# Side-chain swaps in a nanobody against a MaoC family dehydratase

The starting design was a 121-residue nanobody (VHH), modelled with its CDR loops and one framework face against a MaoC family dehydratase from Actinomycetota. The target sequence may represent a single domain of that protein. All structures and binding changes described here were computed, and none was measured in the laboratory.

Target: MAVRVVDGVQGLRELVGETIGPSDPIEITQQRIDAYADVCGDYQWIHTDPERAADQSPFGKTIAHGNLTLSLVEGIRLTLLEQRGVKMGINYGFEKIRYPAPVPVDSKLIGTVEIASVEDLGGGWWHVVSRFDLRVEGAEKPSCVAESVTRLLADE

Starting design: QVQLQESGGGLVQAGGSLRLSCAASGRTDSIYVIGWFRQAPGTEREFVAAIVWDTGATYYADSVKGRFTISIDKAKNTVYLQMNSLKPEDTAVYYCAALAWTDEGEFETYWGQGTQVTVSS

Here is the predicted structure of the unmutated complex.
């Protein structure tokens, strides 16, 4: 997968409205889900108990935490975009997060990113909203839709 | 709590169709996912299809893809399983199952009583 090089904040503004991707598939293994459970402390059976899930889950298998899926957006960004010409970037938060569909274990997730807006805050600072769409390969509905907000200090 | 009542089972010849219904009541606002399992005598219960309550995302077992369609009427709190091109191997008791949050914040699965589907050759 070729990384899109973005030259400065001006390069980022030129991408507004363009969808970048899709990413290479990311396999959501039980090992990954279990590792995320260790990180976040959520060990509910629907995520971490494959035998119970086979018997009692409406999917017949475990599912990933919604927040695990969300956590992949920065990794996906790094595989799709290389931002240059910035002194500093701050993860400011999210405007919107939704989890329309769960991710069953052993699914492959595909991600895209769209730069939704780039706003001049003055003093070299910029407010950037990036829209992520993560979905199981071949699915018509996303598993996660997220509007990530970063604040960048331009190099000029 | 969530209560589930299936209906629509019966006897049908191979190649025929049936539509199963699952009416949900009680704390239906706590339902995350609802769907269908089936069990033939002497076998383990097997997943058939599921639908996300709020978004309508659907999932199917490979054995029923293209023949079965799951849908939801949220106004009636009812989930349907349209079963087309039925085969004798579809013969089973069909159970509605809902994954929902309890008052304690844990996921639990609630089951219906089951409805018999018999497909004759």
């Amino acid at each position: 997968m070729a990384v899109r090089v973005v030259d400065g904040v001006q390069g980022l503004r030129e991408l507004v409205g363009e969808t970048i991707g899709p990413s290479d598939p990311i396999e959501i293994t039980q090992q990954r889900i279990d590792a995320y459970a260790d990180v976040c402390g959520d060990y509910q059976w629907i995520h971490t108990d494959p035998e119970r899930a086979a018997d009692q889950s409406p999917f017949g298998k475990t599912i990933a935490h919604g927040n695990l899926t969300l956590s992949l957006v920065e990794g996906i960004r790094l595989t799709l975009l290389e931002q240059r010409g910035v002194k500093m970037g701050i993860n400011y938060g999210f405007e919107k997060i939704r989890y329309p569909a769960p991710v069953p274990v052993d699914s492959k997730l595909i991600g895209t990113v769209e730069i939704a807006s780039v706003e001049d805050l003055g003093g070299g600072w910029w407010h950037v909203v990036s829209r992520f769409d993560l979905r199981v390969e071949g699915a018509e509905k996303p598993s996660c839709v997220a509007e990530s907000v970063t604040r960048l200090l331009a190099d000029e | 709590q969530v209560q589930l009542q299936e209906s629509g089972g019966g006897l049908v010849q191979a190649g025929g169709s049936l539509r199963l219904s699952c009416a949900a009541s009680g704390r239906t606002d706590s339902i995350y996912v609802i769907g269908w399992f089936r069990q033939a005598p002497g076998t383990e219960r097997e997943f058939v299809a599921a639908i996300v309550w709020d978004t309508g995302a659907t999932y199917y077992a490979d054995s029923v893809k293209g023949r079965f369609t799951i849908s939801i009427d949220k106004a009636k709190n009812t989930v349907y399983l349209q079963m087309n091109s039925l085969k004798p191997e579809d013969t089973a008791v069909y159970y509605c199952a809902a994954l929902a949050w309890t008052d304690e914040g844990e996921f639990e699965t609630y089951w219906g009583q089951g409805t018999q589907v018999t497909v004759s050759s």

Residues are numbered sequentially along each chain, not by an antibody scheme.

The target's Pro58 and Phe59 formed a nonpolar patch in a loop. The binder's Val33 and Phe47 covered both residues, while its Phe37, Ala50 and Leu99 also met Pro58. CDR2 lay along a second target loop, from Pro100 to Pro104, and CDR3 rested on the helical Trp45 and Ile46. The binder's Arg45 and Glu108 formed salt bridges with the target's Asp55 and Arg52, respectively.

Each candidate was made from the best design so far, called the template, and compared with it.

## Thr55→Lys + Gly105→His

Thr55, in CDR2, lay against the target's Pro100 and hydrogen-bonded to its backbone. Gly105, in CDR3, only grazed the target's Gln44. The paired swap was predicted to weaken binding, and the starting design remained the template.

The model could not place the candidate reliably. Lysine lacks threonine's short hydroxyl-bearing side chain, and replacing glycine restricts a loop's backbone, so either swap could have been responsible.

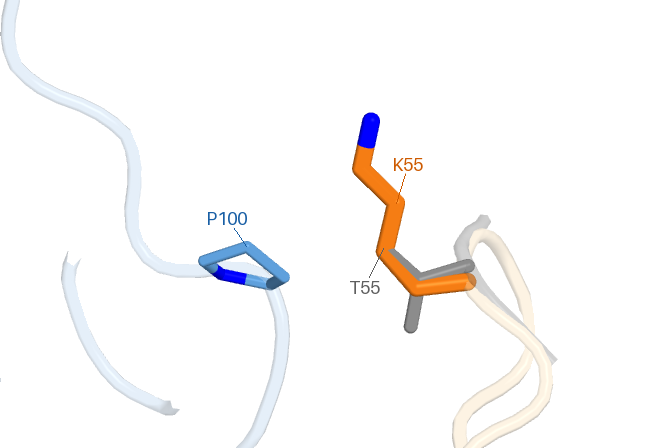
Thr55→Lys beside the target's Pro100, with the old side chain in gray, the new one in orange and target residues in blue. Here and below, any dashes link polar atoms that lie close in one sampled model; the discussion ignores those that don't recur across predictions.

## Tyr32→Ile + Tyr59→Pro

Tyr32, in CDR1, had marginal contact with the target's Ile63 and Pro102. The binder's Tyr59, in CDR2, lay across the target's Phe59, Pro102 and Pro104 and hydrogen-bonded to the Pro102 backbone. By the model, this candidate was less likely to bind, and it was dropped.

No dependable binding geometry emerged. Proline supplies neither tyrosine's broad ring nor its hydroxyl and can distort a strand, although its effect was not separated from that of Ile32.

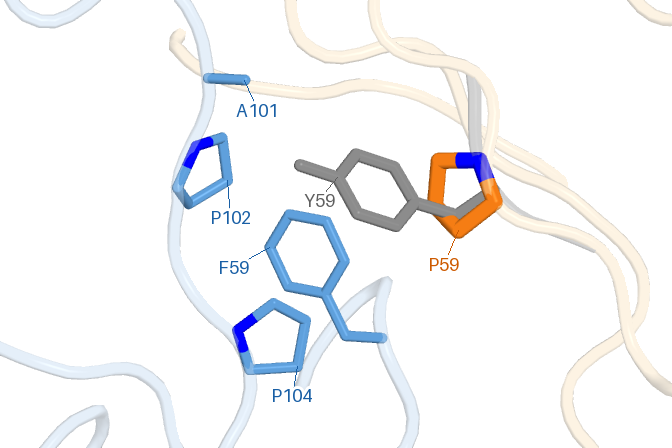
Tyr59→Pro, laid onto the earlier design's pose, with the target's Phe59, Ala101, Pro102 and Pro104.

## Ala50→Trp + Thr109→Asn

Ala50, in CDR2, touched the target's Pro58, and Thr109, in CDR3, hydrogen-bonded to the backbone of the target's Gln56. Predicted affinity was lower with these swaps, and neither was kept.

The candidate's position on the target was uncertain. Tryptophan may have been too large for the space beside Pro58, or asparagine may have failed to reproduce the threonine hydrogen bond.

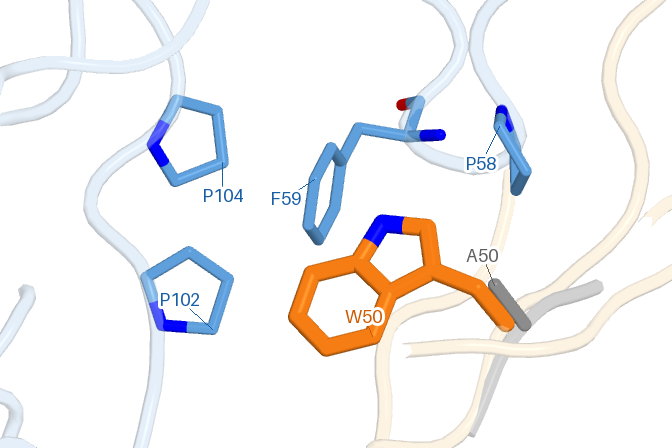
Ala50→Trp with the target's Pro58, Phe59, Pro102 and Pro104.

## Phe107→Thr

Phe107, in CDR3, rested on the target's Ile46, and its backbone hydrogen-bonded to the target's Trp45. The swap was predicted to be damaging, so the template was unchanged.

The model found no convincing arrangement for the complex. Threonine could in principle keep the backbone bond, which points to the loss of a large nonpolar side chain as the likelier cause.

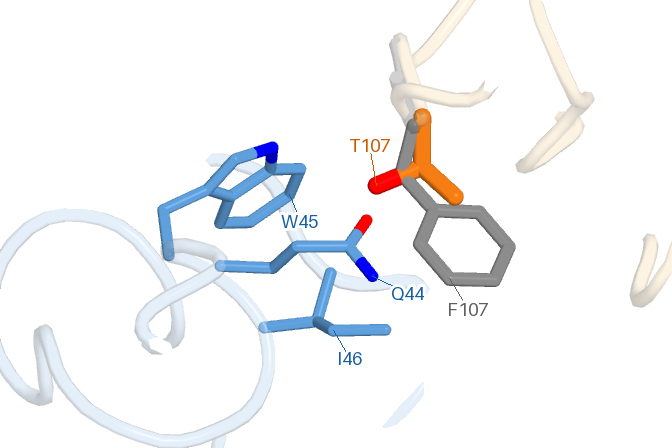
Phe107→Thr with the target's Gln44, Trp45 and Ile46.

## Tyr32→His + Thr109→Ala

These swaps replaced the tyrosine that skimmed the target's Ile63 and Pro102 and the threonine bonded to the target's Gln56 backbone. The model rated the candidate less likely to bind, and it was set aside.

Its docking was unresolved. Alanine cannot form a side-chain hydrogen bond, and histidine is smaller and more polar than tyrosine, but neither effect was isolated.

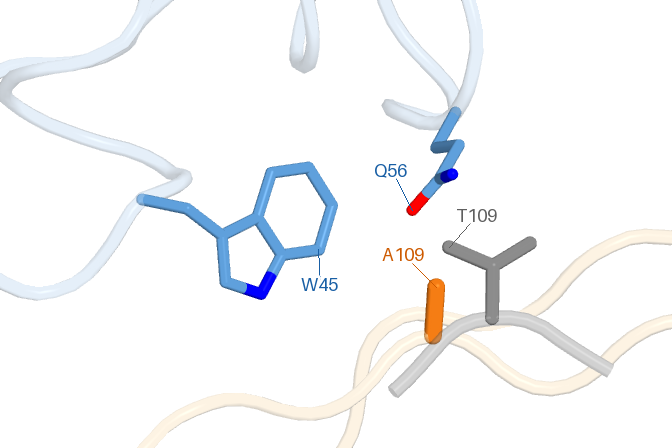
Thr109→Ala with the target's Trp45 and Gln56.

## Val52→His

Val52, in CDR2, sat against the target's Pro102. Histidine here was predicted to weaken binding, and valine was retained.

No reliable complex was obtained. A larger, polar ring was probably a poor substitute for a compact hydrophobic group next to proline.

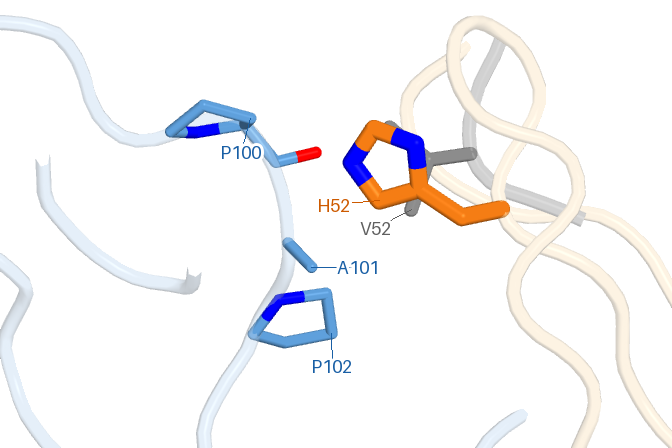
Val52→His with the target's Pro100, Ala101 and Pro102.

## Leu99→Met

Leu99, in CDR3, bridged the target's Trp45, Ile46 and Pro58. With methionine, predicted affinity fell, and the swap was not adopted.

The model did not settle on a binding mode. Since both residues are hydrophobic, the result suggested that leucine's branched shape mattered as well.

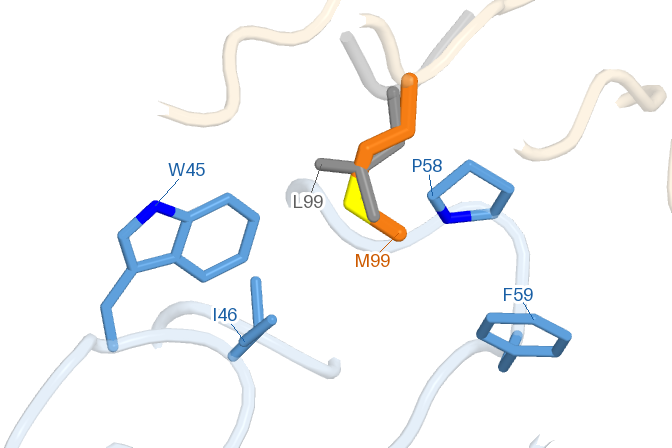
Leu99→Met with the target's Trp45, Ile46, Pro58 and Phe59.

## Ile34→Val + Phe107→Trp

Ile34, in CDR1, had no consistent contact with the target. Phe107 touched the target's Ile46 and bonded to its Trp45 through the backbone. This pair was predicted to strengthen binding, and the candidate became the template.

Trp107 kept those interactions and added side-chain contact with Trp45. Val34 brushed the target's Pro58, while the binder's Ala50 lost contact with it. The larger ring plausibly covered the helical patch better, consistent with the threonine result, but Val34 may also have contributed.

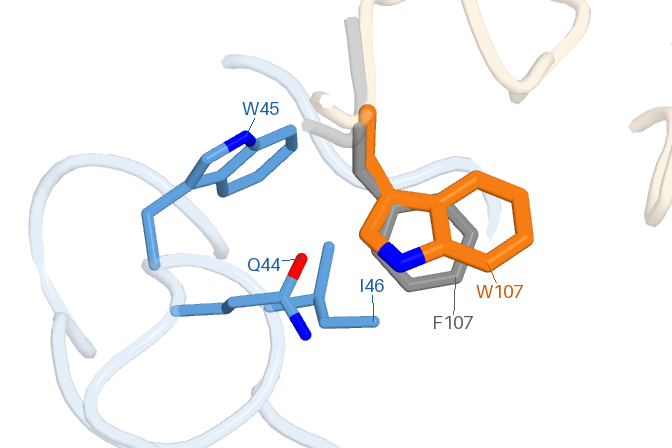
Phe107→Trp with the target's Gln44, Trp45 and Ile46.

## Trp101→Lys

Trp101, in CDR3, made only glancing contact with the target's Gln44. Lysine was predicted to be advantageous and was carried forward.

Lys101 had no persistent target partner, so the contacts did not explain the gain. A charged side chain may simply have suited an exposed position better than a large aromatic one.

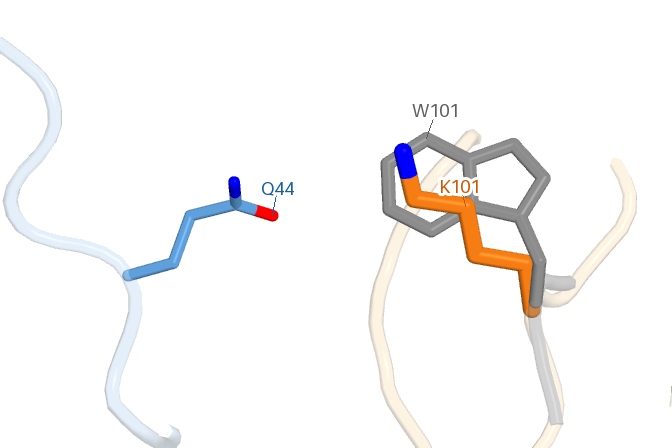
Trp101→Lys beside the target's Gln44.

## Leu99→Gly

In the updated template, Leu99 still spanned the target's Trp45, Ile46 and Pro58. The glycine candidate was less likely to bind, by the model, and leucine stayed.

Gly99 retained just a faint contact with Pro58. The binder's Phe37 and Phe47 lost contact with the target's Ser57 and Pro58, respectively, and Trp107 lost a hydrogen bond to the target's Gln44. Thr55 gained a backbone bond to the target's Lys141. Taken with the methionine result, this suggested that a closely fitting leucine helped seat its neighbours.

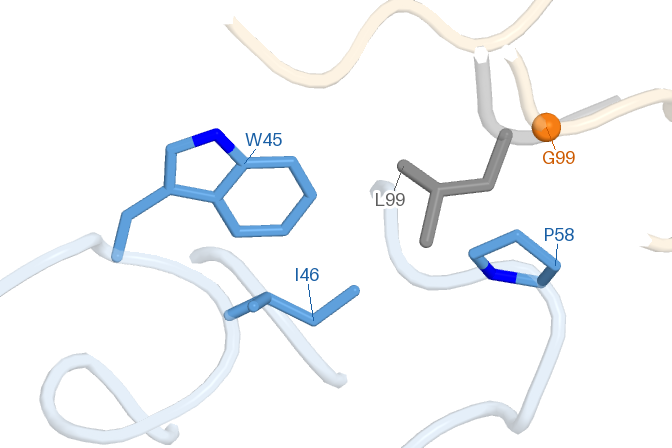
Leu99→Gly with the target's Trp45, Ile46 and Pro58.

## Tyr59→Asp

The binder's Tyr59 covered the target's Phe59, Pro102 and Pro104 and bonded to the Pro102 backbone. Aspartate lowered the predicted affinity and was not kept.

Asp59 lost the hydrogen bond and only skimmed Phe59 and Pro104. The binder's Tyr32 also separated from the target's Pro102, as did Phe37 from the target's Gly60. A short, charged side chain was probably unable to cover this nonpolar surface, and the earlier proline had likewise lacked tyrosine's reach.

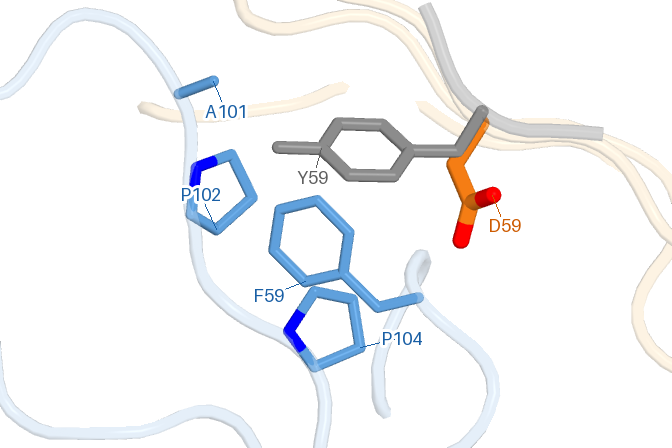
Tyr59→Asp with the target's Phe59, Ala101, Pro102 and Pro104.

## Val33→Ala

Val33, in CDR1, lay directly against the target's Pro58 and Phe59. The alanine candidate was more likely to bind, by the model, and it replaced the template.

Ala33 kept both contacts. The binder's Tyr32 and Val52 now reached the target's Phe59, and Phe47 reached the target's Gly60. Contacts from Phe37 to Gly60 and from Ala57 to the target's Lys141 were lost. The smaller side chain may have let the target loop settle more closely among the surrounding residues.

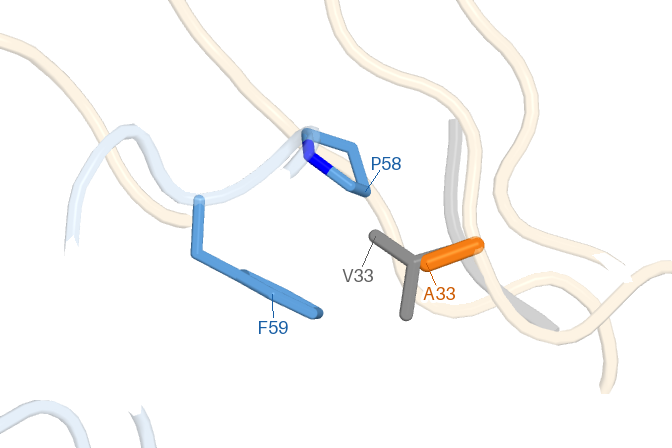
Val33→Ala with the target's Pro58 and Phe59.

## Val34→Ile + Ala50→Gln

Val34 lightly touched the target's Pro58, and Ala50 by now met both Pro58 and Phe59 of the target. The pair was predicted to be severely damaging, and the template stood.

The model gave no trustworthy placement. Glutamine may have crowded the nonpolar patch with a longer, polar side chain, though the return to Ile34 could have shared the blame.

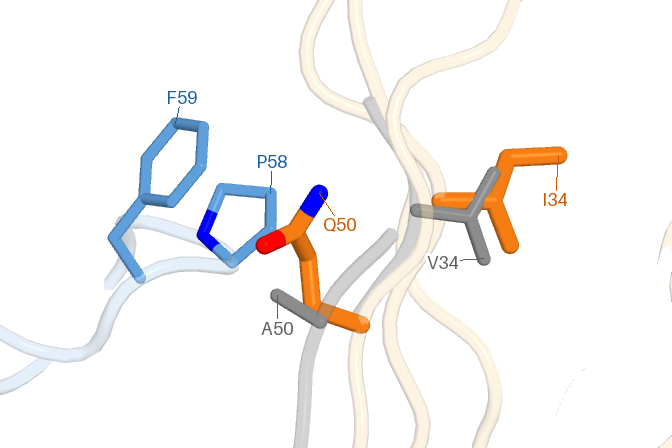
Ala50→Gln and Val34→Ile with the target's Pro58 and Phe59.

## Tyr32→Gly

Tyr32, peripheral in the starting design, now lay against the target's Phe59 and Pro102. Predicted affinity was far lower with glycine, and tyrosine was retained.

Gly32 made no lasting contact with the target. The tyrosine ring had probably helped cover both target loops, and glycine may also have loosened CDR1. The earlier candidates carrying isoleucine or histidine here fitted a preference for tyrosine, although each included another swap.

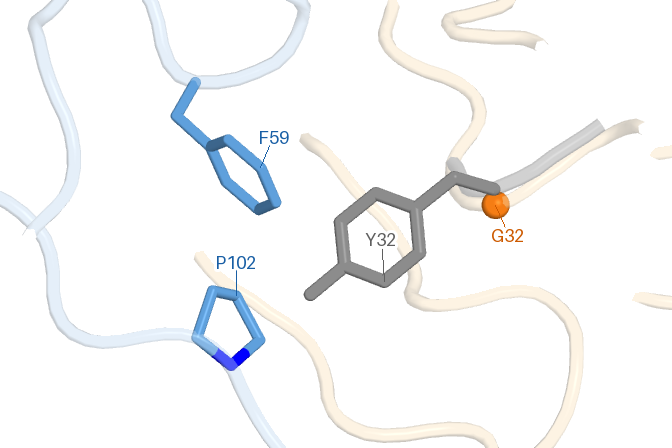
Tyr32→Gly with the target's Phe59 and Pro102.

## Ala50→Tyr + Ala57→Ser

In CDR2, Ala50 contacted the target's Pro58 and Phe59, and Ala57 contacted the target's Ala101. These swaps were predicted to weaken binding greatly and were discarded.

Tyr50 touched Phe59 and Pro102 of the target but not Pro58. Ser57 kept the Ala101 contact and hydrogen-bonded to the target's Pro100 backbone, and the binder's Trp111 reached the target's Gln56. However, the binder's Val52 and Tyr59 both lost the target's Phe59, and Tyr59 lost its bond to Pro102. Bulk at position 50 may have displaced these neighbours. That reading fitted all the enlargements tried there, but none was tested alone.

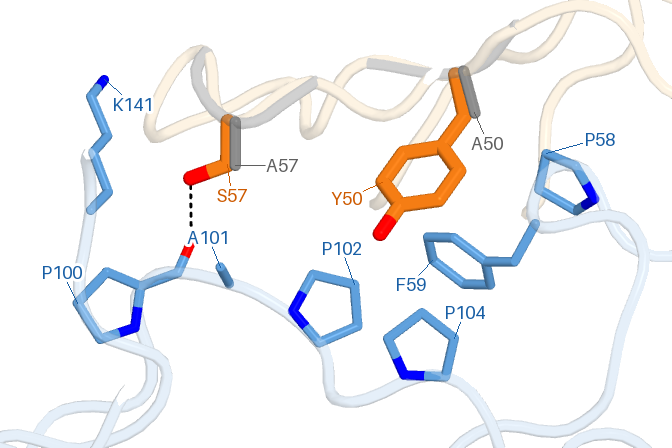
Ala50→Tyr and Ala57→Ser with the target's Pro58, Phe59, Pro100, Ala101, Pro102, Pro104 and Lys141.

## The final design

The best design overall carried Val33→Ala + Ile34→Val + Trp101→Lys + Phe107→Trp. It was far more likely to bind than the starting design, by the model, although confidence in its predicted interface was only moderate.

Final design: QVQLQESGGGLVQAGGSLRLSCAASGRTDSIYAVGWFRQAPGTEREFVAAIVWDTGATYYADSVKGRFTISIDKAKNTVYLQMNSLKPEDTAVYYCAALAKTDEGEWETYWGQGTQVTVSS

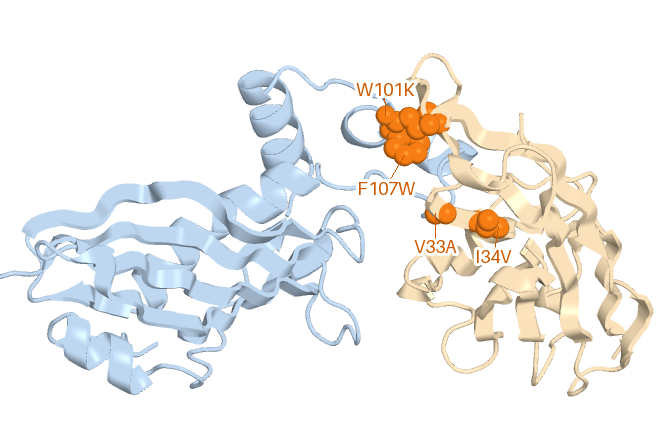
The whole final complex, with the target in pale blue, the binder in pale orange and side chains that differ from the start as orange spheres.

## What the predictions favor for this target

The predictions favored a close, nonpolar fit around the target's Pro58 and Phe59. This came from alanine at binder position 33 and probably at 50, surrounded by the binder's Tyr32, Phe37, Phe47, Val52 and Tyr59. Tyrosines suited positions 32 and 59, which also reached the target's Pro102, and a compact hydrophobic residue suited position 52. Against the target's Trp45 and Ile46, the model preferred leucine at binder position 99 and a large aromatic residue at 107, where tryptophan was adopted together with Val34. Away from steady contact, lysine was preferred to tryptophan at position 101.

The binder's Arg45, Thr55 and Thr109 kept their polar links to the target's Asp55, Pro100 and Gln56, respectively. Their individual importance remained uncertain, because Arg45 was never changed and the threonines were changed only in paired swaps.

The predictions argued against removing the rings at binder positions 32, 59 and 107, against histidine at 52, and against methionine or glycine at 99. Less directly, they also discouraged added bulk at position 50.